# Shaping a nanobody against a DUF503 protein

The target is a DUF503 domain-containing protein from Planctomycetota, or possibly one domain of it: MFTGSARICIHLQGVATLKEKRMIVKSVIGRLKSRFNVSAAEIDRLDNKQMAVLGIAVVSNDRTFTISQLDTILSFIYNDGRFYVGDVKKDVCAFDEF

The starting binder is a nanobody: QVQLVESGGGLVQAGGSLRLSCAASGRTSNIHNMGWFRQAPGKEREFVAVVRWESGSTDYAHSVKGRFTISRDNAKNTVYLQMNSLKPEDTAVYYCAVTIRRSIHVYKNYWGQGTQVTVSS

The target site spans a helical face (Asp71, Thr72, Ser75, Tyr78, Asn79), strand residues including His11 and Tyr84 through Asp87, and loop residues including Gln13, Arg45 and Gly81. Numbering is sequential along each chain. All structures and outcomes here come from computational prediction of the interface, not from measurement. Each candidate is made from, and compared with, the best design so far, called the incumbent.

## Candidate 1

What do His32Ile in CDR1 and Val106Tyr in CDR3 do together?

They are predicted to be strongly deleterious. His32 only grazes target Tyr78 and Asn79, while Val106 rests against target Asp71. The candidate cannot be placed reliably on the target, and neither replacement can be singled out.

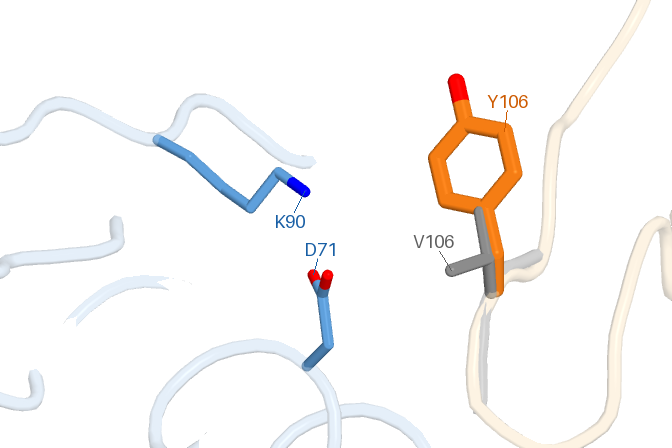
Val106Tyr is shown with the old side chain gray, the new one orange, and target Asp71 and Lys90 blue. Dashes in these pictures mark polar contacts in a single prediction; some don't hold up in repeat predictions, and the text doesn't count them.

## Candidate 2

How does Arg52Thr in CDR2 fare with Tyr107Glu in CDR3?

The pair ranks far lower. In the incumbent, Arg52 hydrogen-bonds to the target's Gly81 backbone, and Tyr107 lies against target Ser75 and Tyr78 while bonding to Asn79. No dependable pose emerges, and either replacement could be responsible.

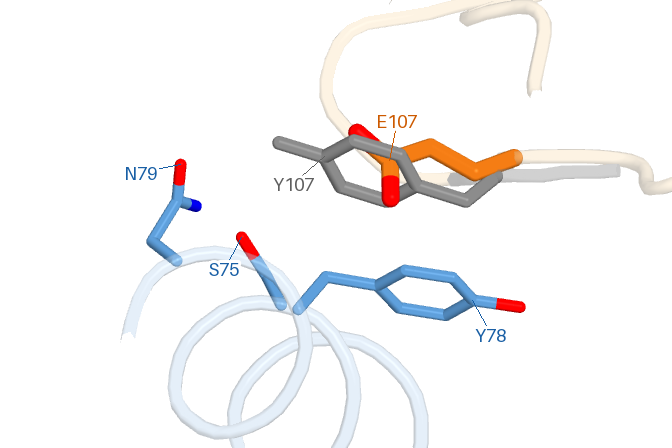
Tyr107Glu is overlaid on the incumbent's pose beside target Ser75, Tyr78 and Asn79.

## Candidate 3

What follows when Thr99Val exchanges a CDR3 hydroxyl for a methyl group?

Predicted affinity is higher, and this becomes the incumbent. Thr99 touches target Tyr78 and hydrogen-bonds to Tyr84, whereas Val99 nestles against both. A nonpolar side chain probably suits these aromatic neighbors better.

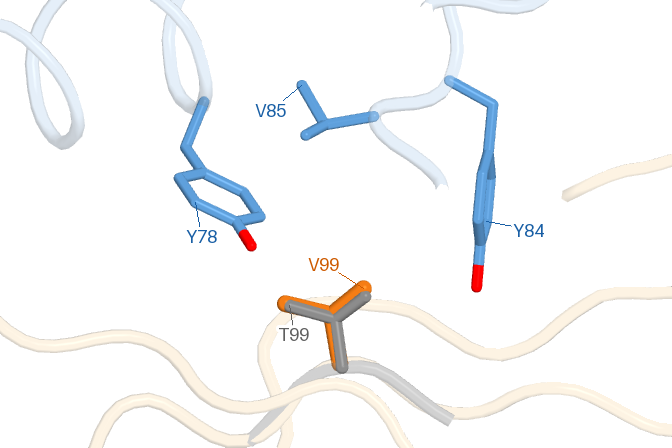
Thr99Val appears with target Tyr78, Tyr84 and Val85.

## Candidate 4

What is the effect of Tyr107Leu?

The predicted effect is strongly negative. Leucine lacks both the ring that meets target Ser75 and Tyr78 and the hydroxyl for bonding to Asn79. Without a reliable pose, it is unclear which loss matters.

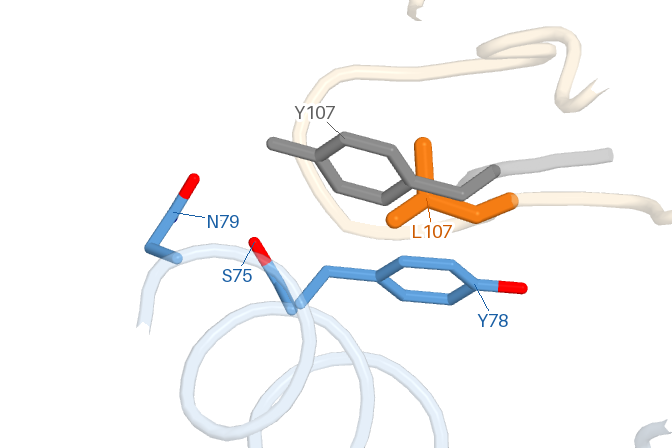
Tyr107Leu appears with target Ser75, Tyr78 and Asn79.

## Candidate 5

How does Tyr107Leu fare alongside His105Asn, also in CDR3?

This candidate ranks far lower. His105 sits against target Asp71, Thr72 and Ser75, so both replacements alter the binder's helix-facing surface. The pose is uncertain, and Asn105 does not rescue Leu107.

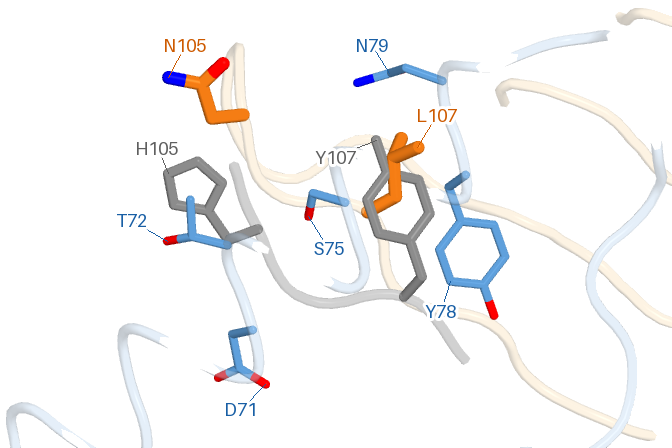
Tyr107Leu and His105Asn appear with target Asp71, Thr72, Ser75, Tyr78 and Asn79.

## Candidate 6

What happens with Asn109Glu in CDR3?

Predicted affinity is much lower. Asn109 touches target Tyr78 and hydrogen-bonds to it and to the Val85 and Gly86 backbone. Glutamate's longer, charged side chain cannot donate hydrogen bonds, which may explain why no convincing pose forms.

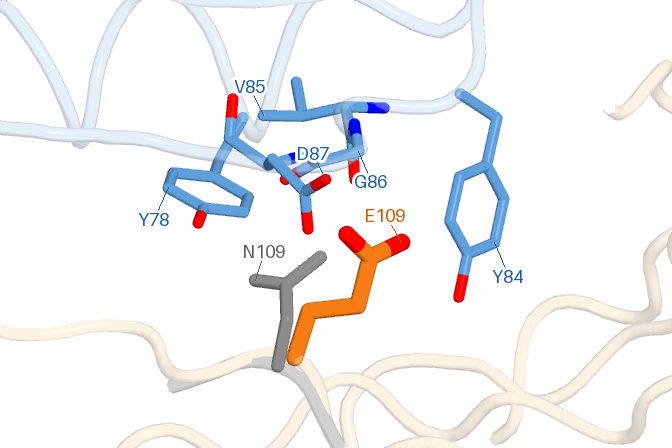
Asn109Glu is overlaid on the incumbent's pose near target Tyr78 and Tyr84 through Asp87.

## Candidate 7

Where does His32Phe with the CDR3 replacement Lys108Glu rank?

It ranks higher, and both replacements carry forward. The incumbent's His32 hydrogen-bonds to the target's Tyr78 backbone, whereas Phe32 leans against that residue, plausibly a good aromatic match. The binder's Ile104 backbone also gains a bond to target Ser75. Neither residue at 108 makes lasting contact, but the charge reversal may still contribute.

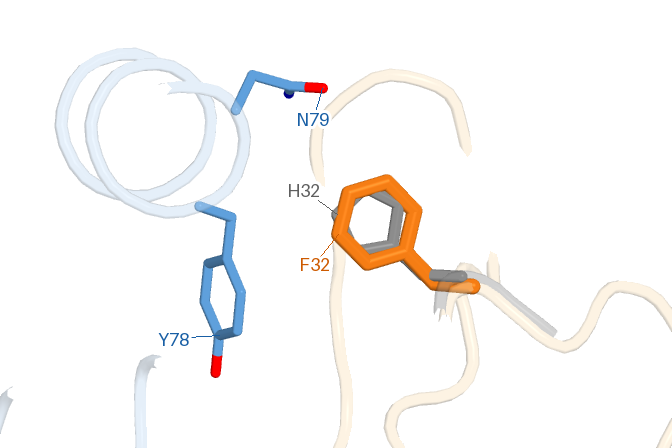
His32Phe appears with target Tyr78 and Asn79.

## Candidate 8

What does Asn109Glu do in this new incumbent?

It is again predicted to be strongly deleterious. The binder shifts, and Glu109 trades asparagine's bonds for contacts with target His11, Gly86 and Asp87, whose nearby negative charge probably repels it. Despite new contacts elsewhere, binder Glu44 also loses its salt bridge to target Arg45.

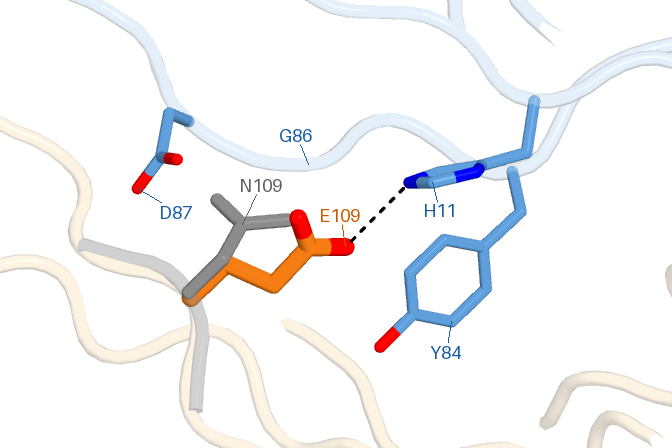
Asn109Glu appears with target His11, Tyr84, Gly86 and Asp87, the old binder overlaid on the new pose.

## Candidate 9

What comes of adding a hydroxyl through Phe32Tyr?

The predicted effect is negative. Tyr32 hydrogen-bonds to target Asn79 and the Tyr78 backbone but gives up phenylalanine's packing against Tyr78. That packing seems worth more than the added polar contacts.

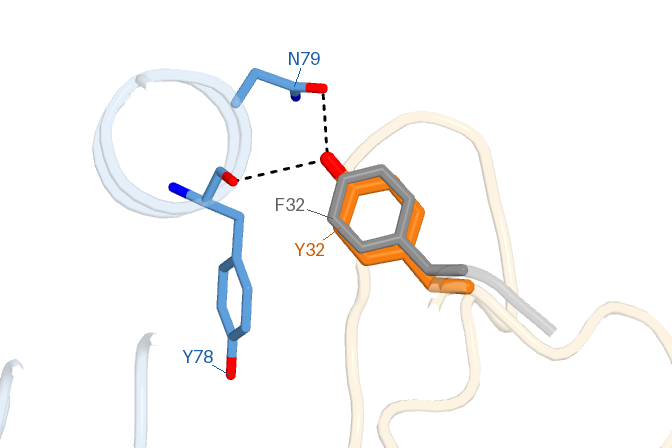
Phe32Tyr appears with target Tyr78 and Asn79.

## Candidate 10

How do Val50His in CDR2 and Asn109Ser fare together?

They rank far lower. Histidine puts a larger, polar group where Val50 meets target Tyr84, and serine may be too short to link target Tyr78 with the Val85 and Gly86 backbone. With no trustworthy pose, both explanations are tentative.

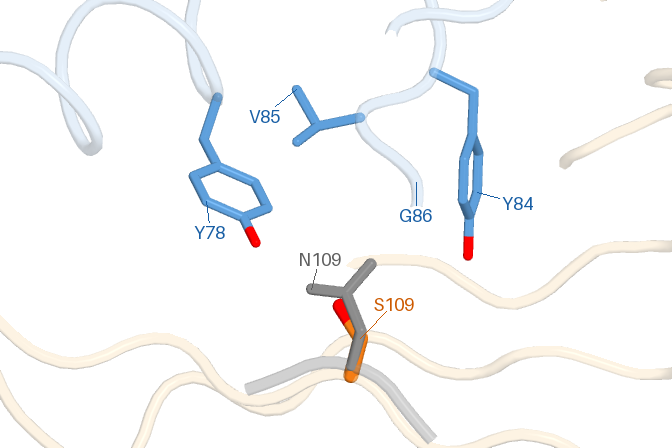
Asn109Ser is overlaid on the incumbent's pose near target Tyr78, Tyr84, Val85 and Gly86.

## Candidate 11

What results from pairing His105Asn with Tyr107Phe?

The pair is predicted to be beneficial and joins the incumbent. Asn105 keeps histidine's contact with target Asp71 and adds hydrogen bonds to Thr72 and Ser75. Phe107 stays against target Ser75 and Tyr78 without bonding to Asn79, suggesting that the hydroxyl is dispensable. Neither replacement can take sole credit.

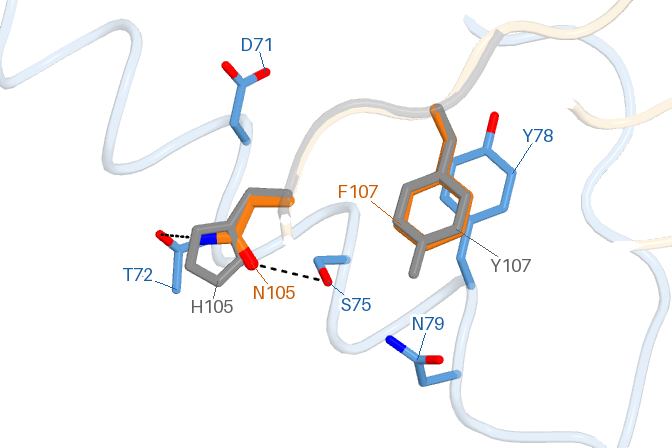
His105Asn and Tyr107Phe appear with target Asp71, Thr72, Ser75, Tyr78 and Asn79.

## Candidate 12

What happens when Phe32Tyr accompanies Asn109Gly?

Predicted affinity is far lower. The binder moves, and both positions, formerly against target Tyr78, lose stable contact with the target. Glycine has no side chain to reproduce asparagine's bonds, which probably compounds the cost of Tyr32.

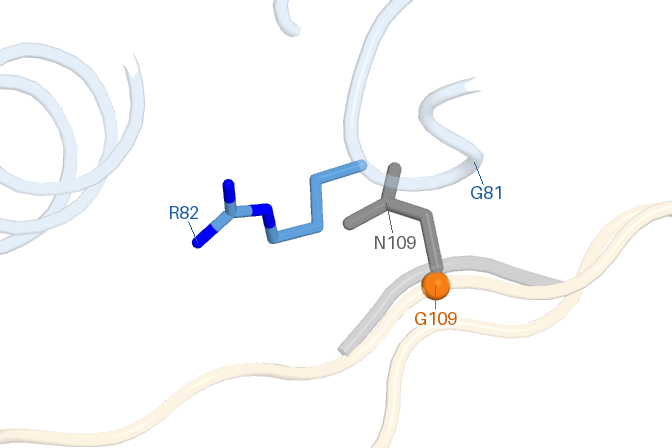
Asn109Gly appears with target Gly81 and Arg82, the old binder overlaid on the new pose.

## Candidate 13

How does Phe107Leu compare with the incumbent?

It ranks far lower. Leu107 still touches target Ser75 and Tyr78, and binder Trp111 gains contact with target Gly86. However, binder Tyr60, Val99 and Ile104 lose interactions with target Gly14, Tyr84 and Ser75, respectively. An aromatic ring here may help seat the wider interface.

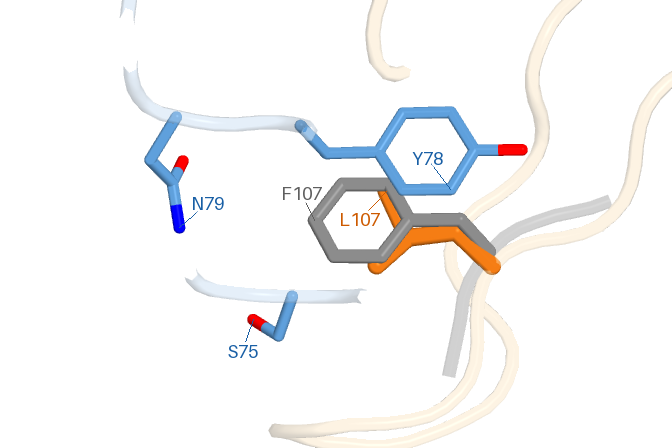
Phe107Leu appears with target Ser75, Tyr78 and Asn79.

## Candidate 14

What do the hydrophobic replacements Asn105Ile and Asn109Met do?

Their predicted effect is strongly negative. The binder adopts another pose, with Ile105 just brushing target Leu12 and Gln50, and Met109 against target Tyr84. Neither side chain can reproduce the asparagines' bonds to helix and strand, though their separate costs are unknown.

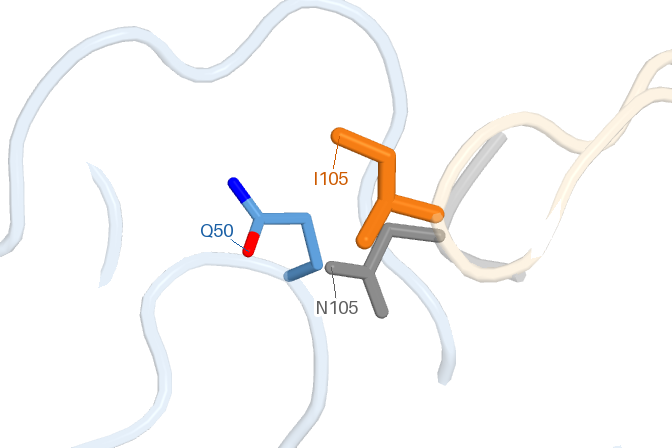
Asn105Ile appears with target Gln50, the old binder overlaid on the new pose.

## Candidate 15

What follows the charge reversal Arg52Glu?

It is predicted to be strongly deleterious. Arginine can donate a hydrogen bond to the target's Gly81 backbone, and glutamate's side chain cannot. That loss or the new charge may be responsible, but the pose is too uncertain to tell.

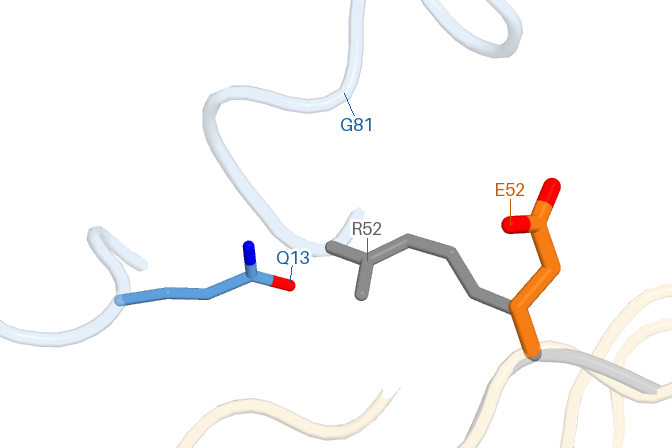
Arg52Glu is overlaid on the incumbent's pose near target Gln13 and Gly81.

## Candidate 16

Where does Asp59His in CDR2 with Asn109Thr rank?

It ranks lower. His59 touches target Gln13 without aspartate's hydrogen bond. Thr109 preserves the bonds to target Tyr78, Val85 and Gly86, perhaps limiting the damage, but its packing moves from Tyr78 to Gly86. Binder Phe32, Phe47 and Arg52 lose contacts while others form, so the cause is unresolved.

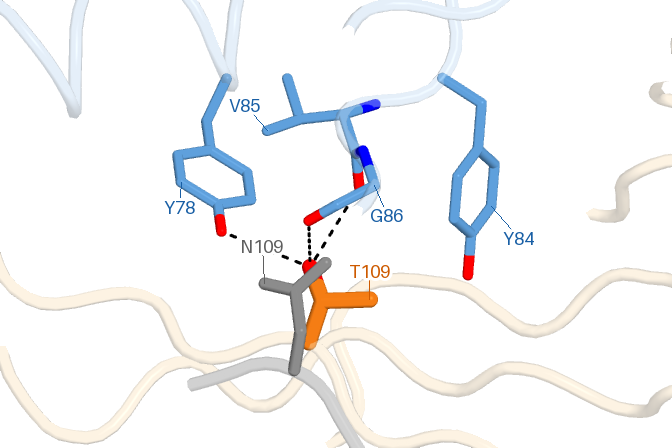
Asn109Thr appears with target Tyr78, Tyr84, Val85 and Gly86.

## Candidate 17

What is the effect of Phe32Leu?

Predicted affinity is much lower. Leu32 does not maintain phenylalanine's contact with target Tyr78, and binder Asn33 loses touch with target Tyr84. Hydrophobicity alone seems insufficient without the ring's reach and shape.

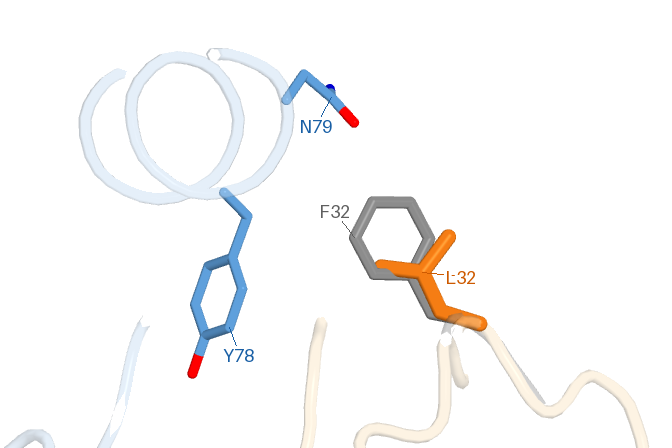
Phe32Leu appears with target Tyr78 and Asn79.

## Candidate 18

How does Asn105Thr fare?

It is predicted to be roughly neutral, and the incumbent stays. Thr105 fits against target Asp71, Thr72 and Ser75 without asparagine's hydrogen bonds, suggesting that those bonds are not essential.

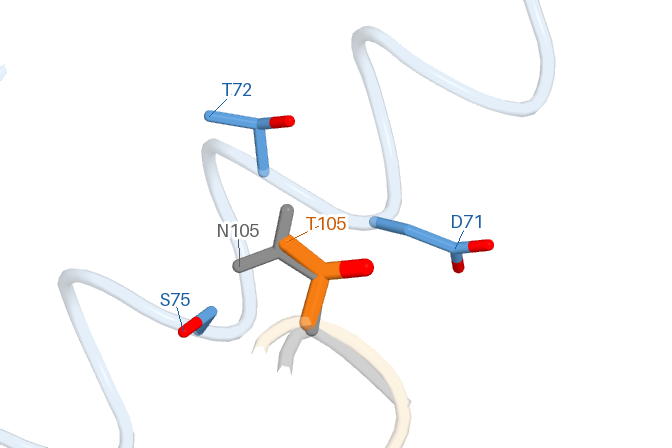
Asn105Thr appears with target Asp71, Thr72 and Ser75.

## What this target wants from a binder

The best design is candidate 11, which ranks far higher than the start and has a confidently predicted interface. It carries His32Phe, Thr99Val, His105Asn, Tyr107Phe and Lys108Glu.

Its sequence is: QVQLVESGGGLVQAGGSLRLSCAASGRTSNIFNMGWFRQAPGKEREFVAVVRWESGSTDYAHSVKGRFTISRDNAKNTVYLQMNSLKPEDTAVYYCAVVIRRSINVFENYWGQGTQVTVSS

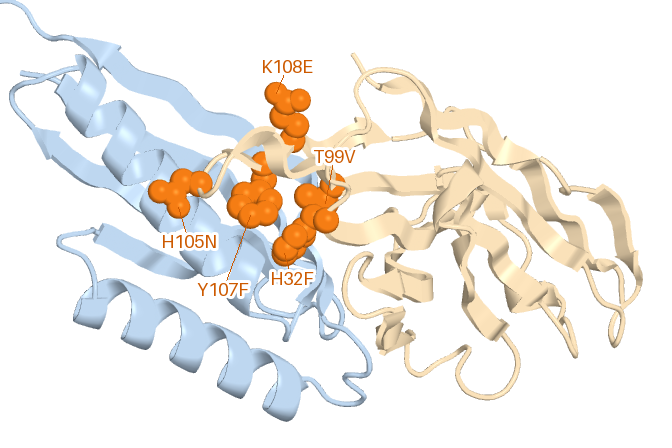
The final complex shows the target in pale blue and the binder in pale orange, with side chains that differ from the start as orange spheres.

The predictions favor nonpolar packing around target Tyr78 and Tyr84, with phenylalanine at binder position 32, valine at 99 and an aromatic ring at 107. They also favor keeping binder Arg52 and Asn109, which hydrogen-bond to the target's backbone. Position 105 accepts asparagine or threonine, and 108 makes no lasting contact.

The binder's framework contributes too, although it is not varied here. Phe37 and Phe47 cover target His11 and Tyr84, while Glu44, Tyr60 and Trp111 make polar links to target Arg45, Gly14 and Asp87, respectively.

The predictions argue against leucine at 32 or 107, tyrosine at 32, and glutamate at 52 or 109, and every candidate that replaces Asn109 ranks lower. At positions 32 and 99, they favor close packing against the target's tyrosines over extra hydrogen bonds.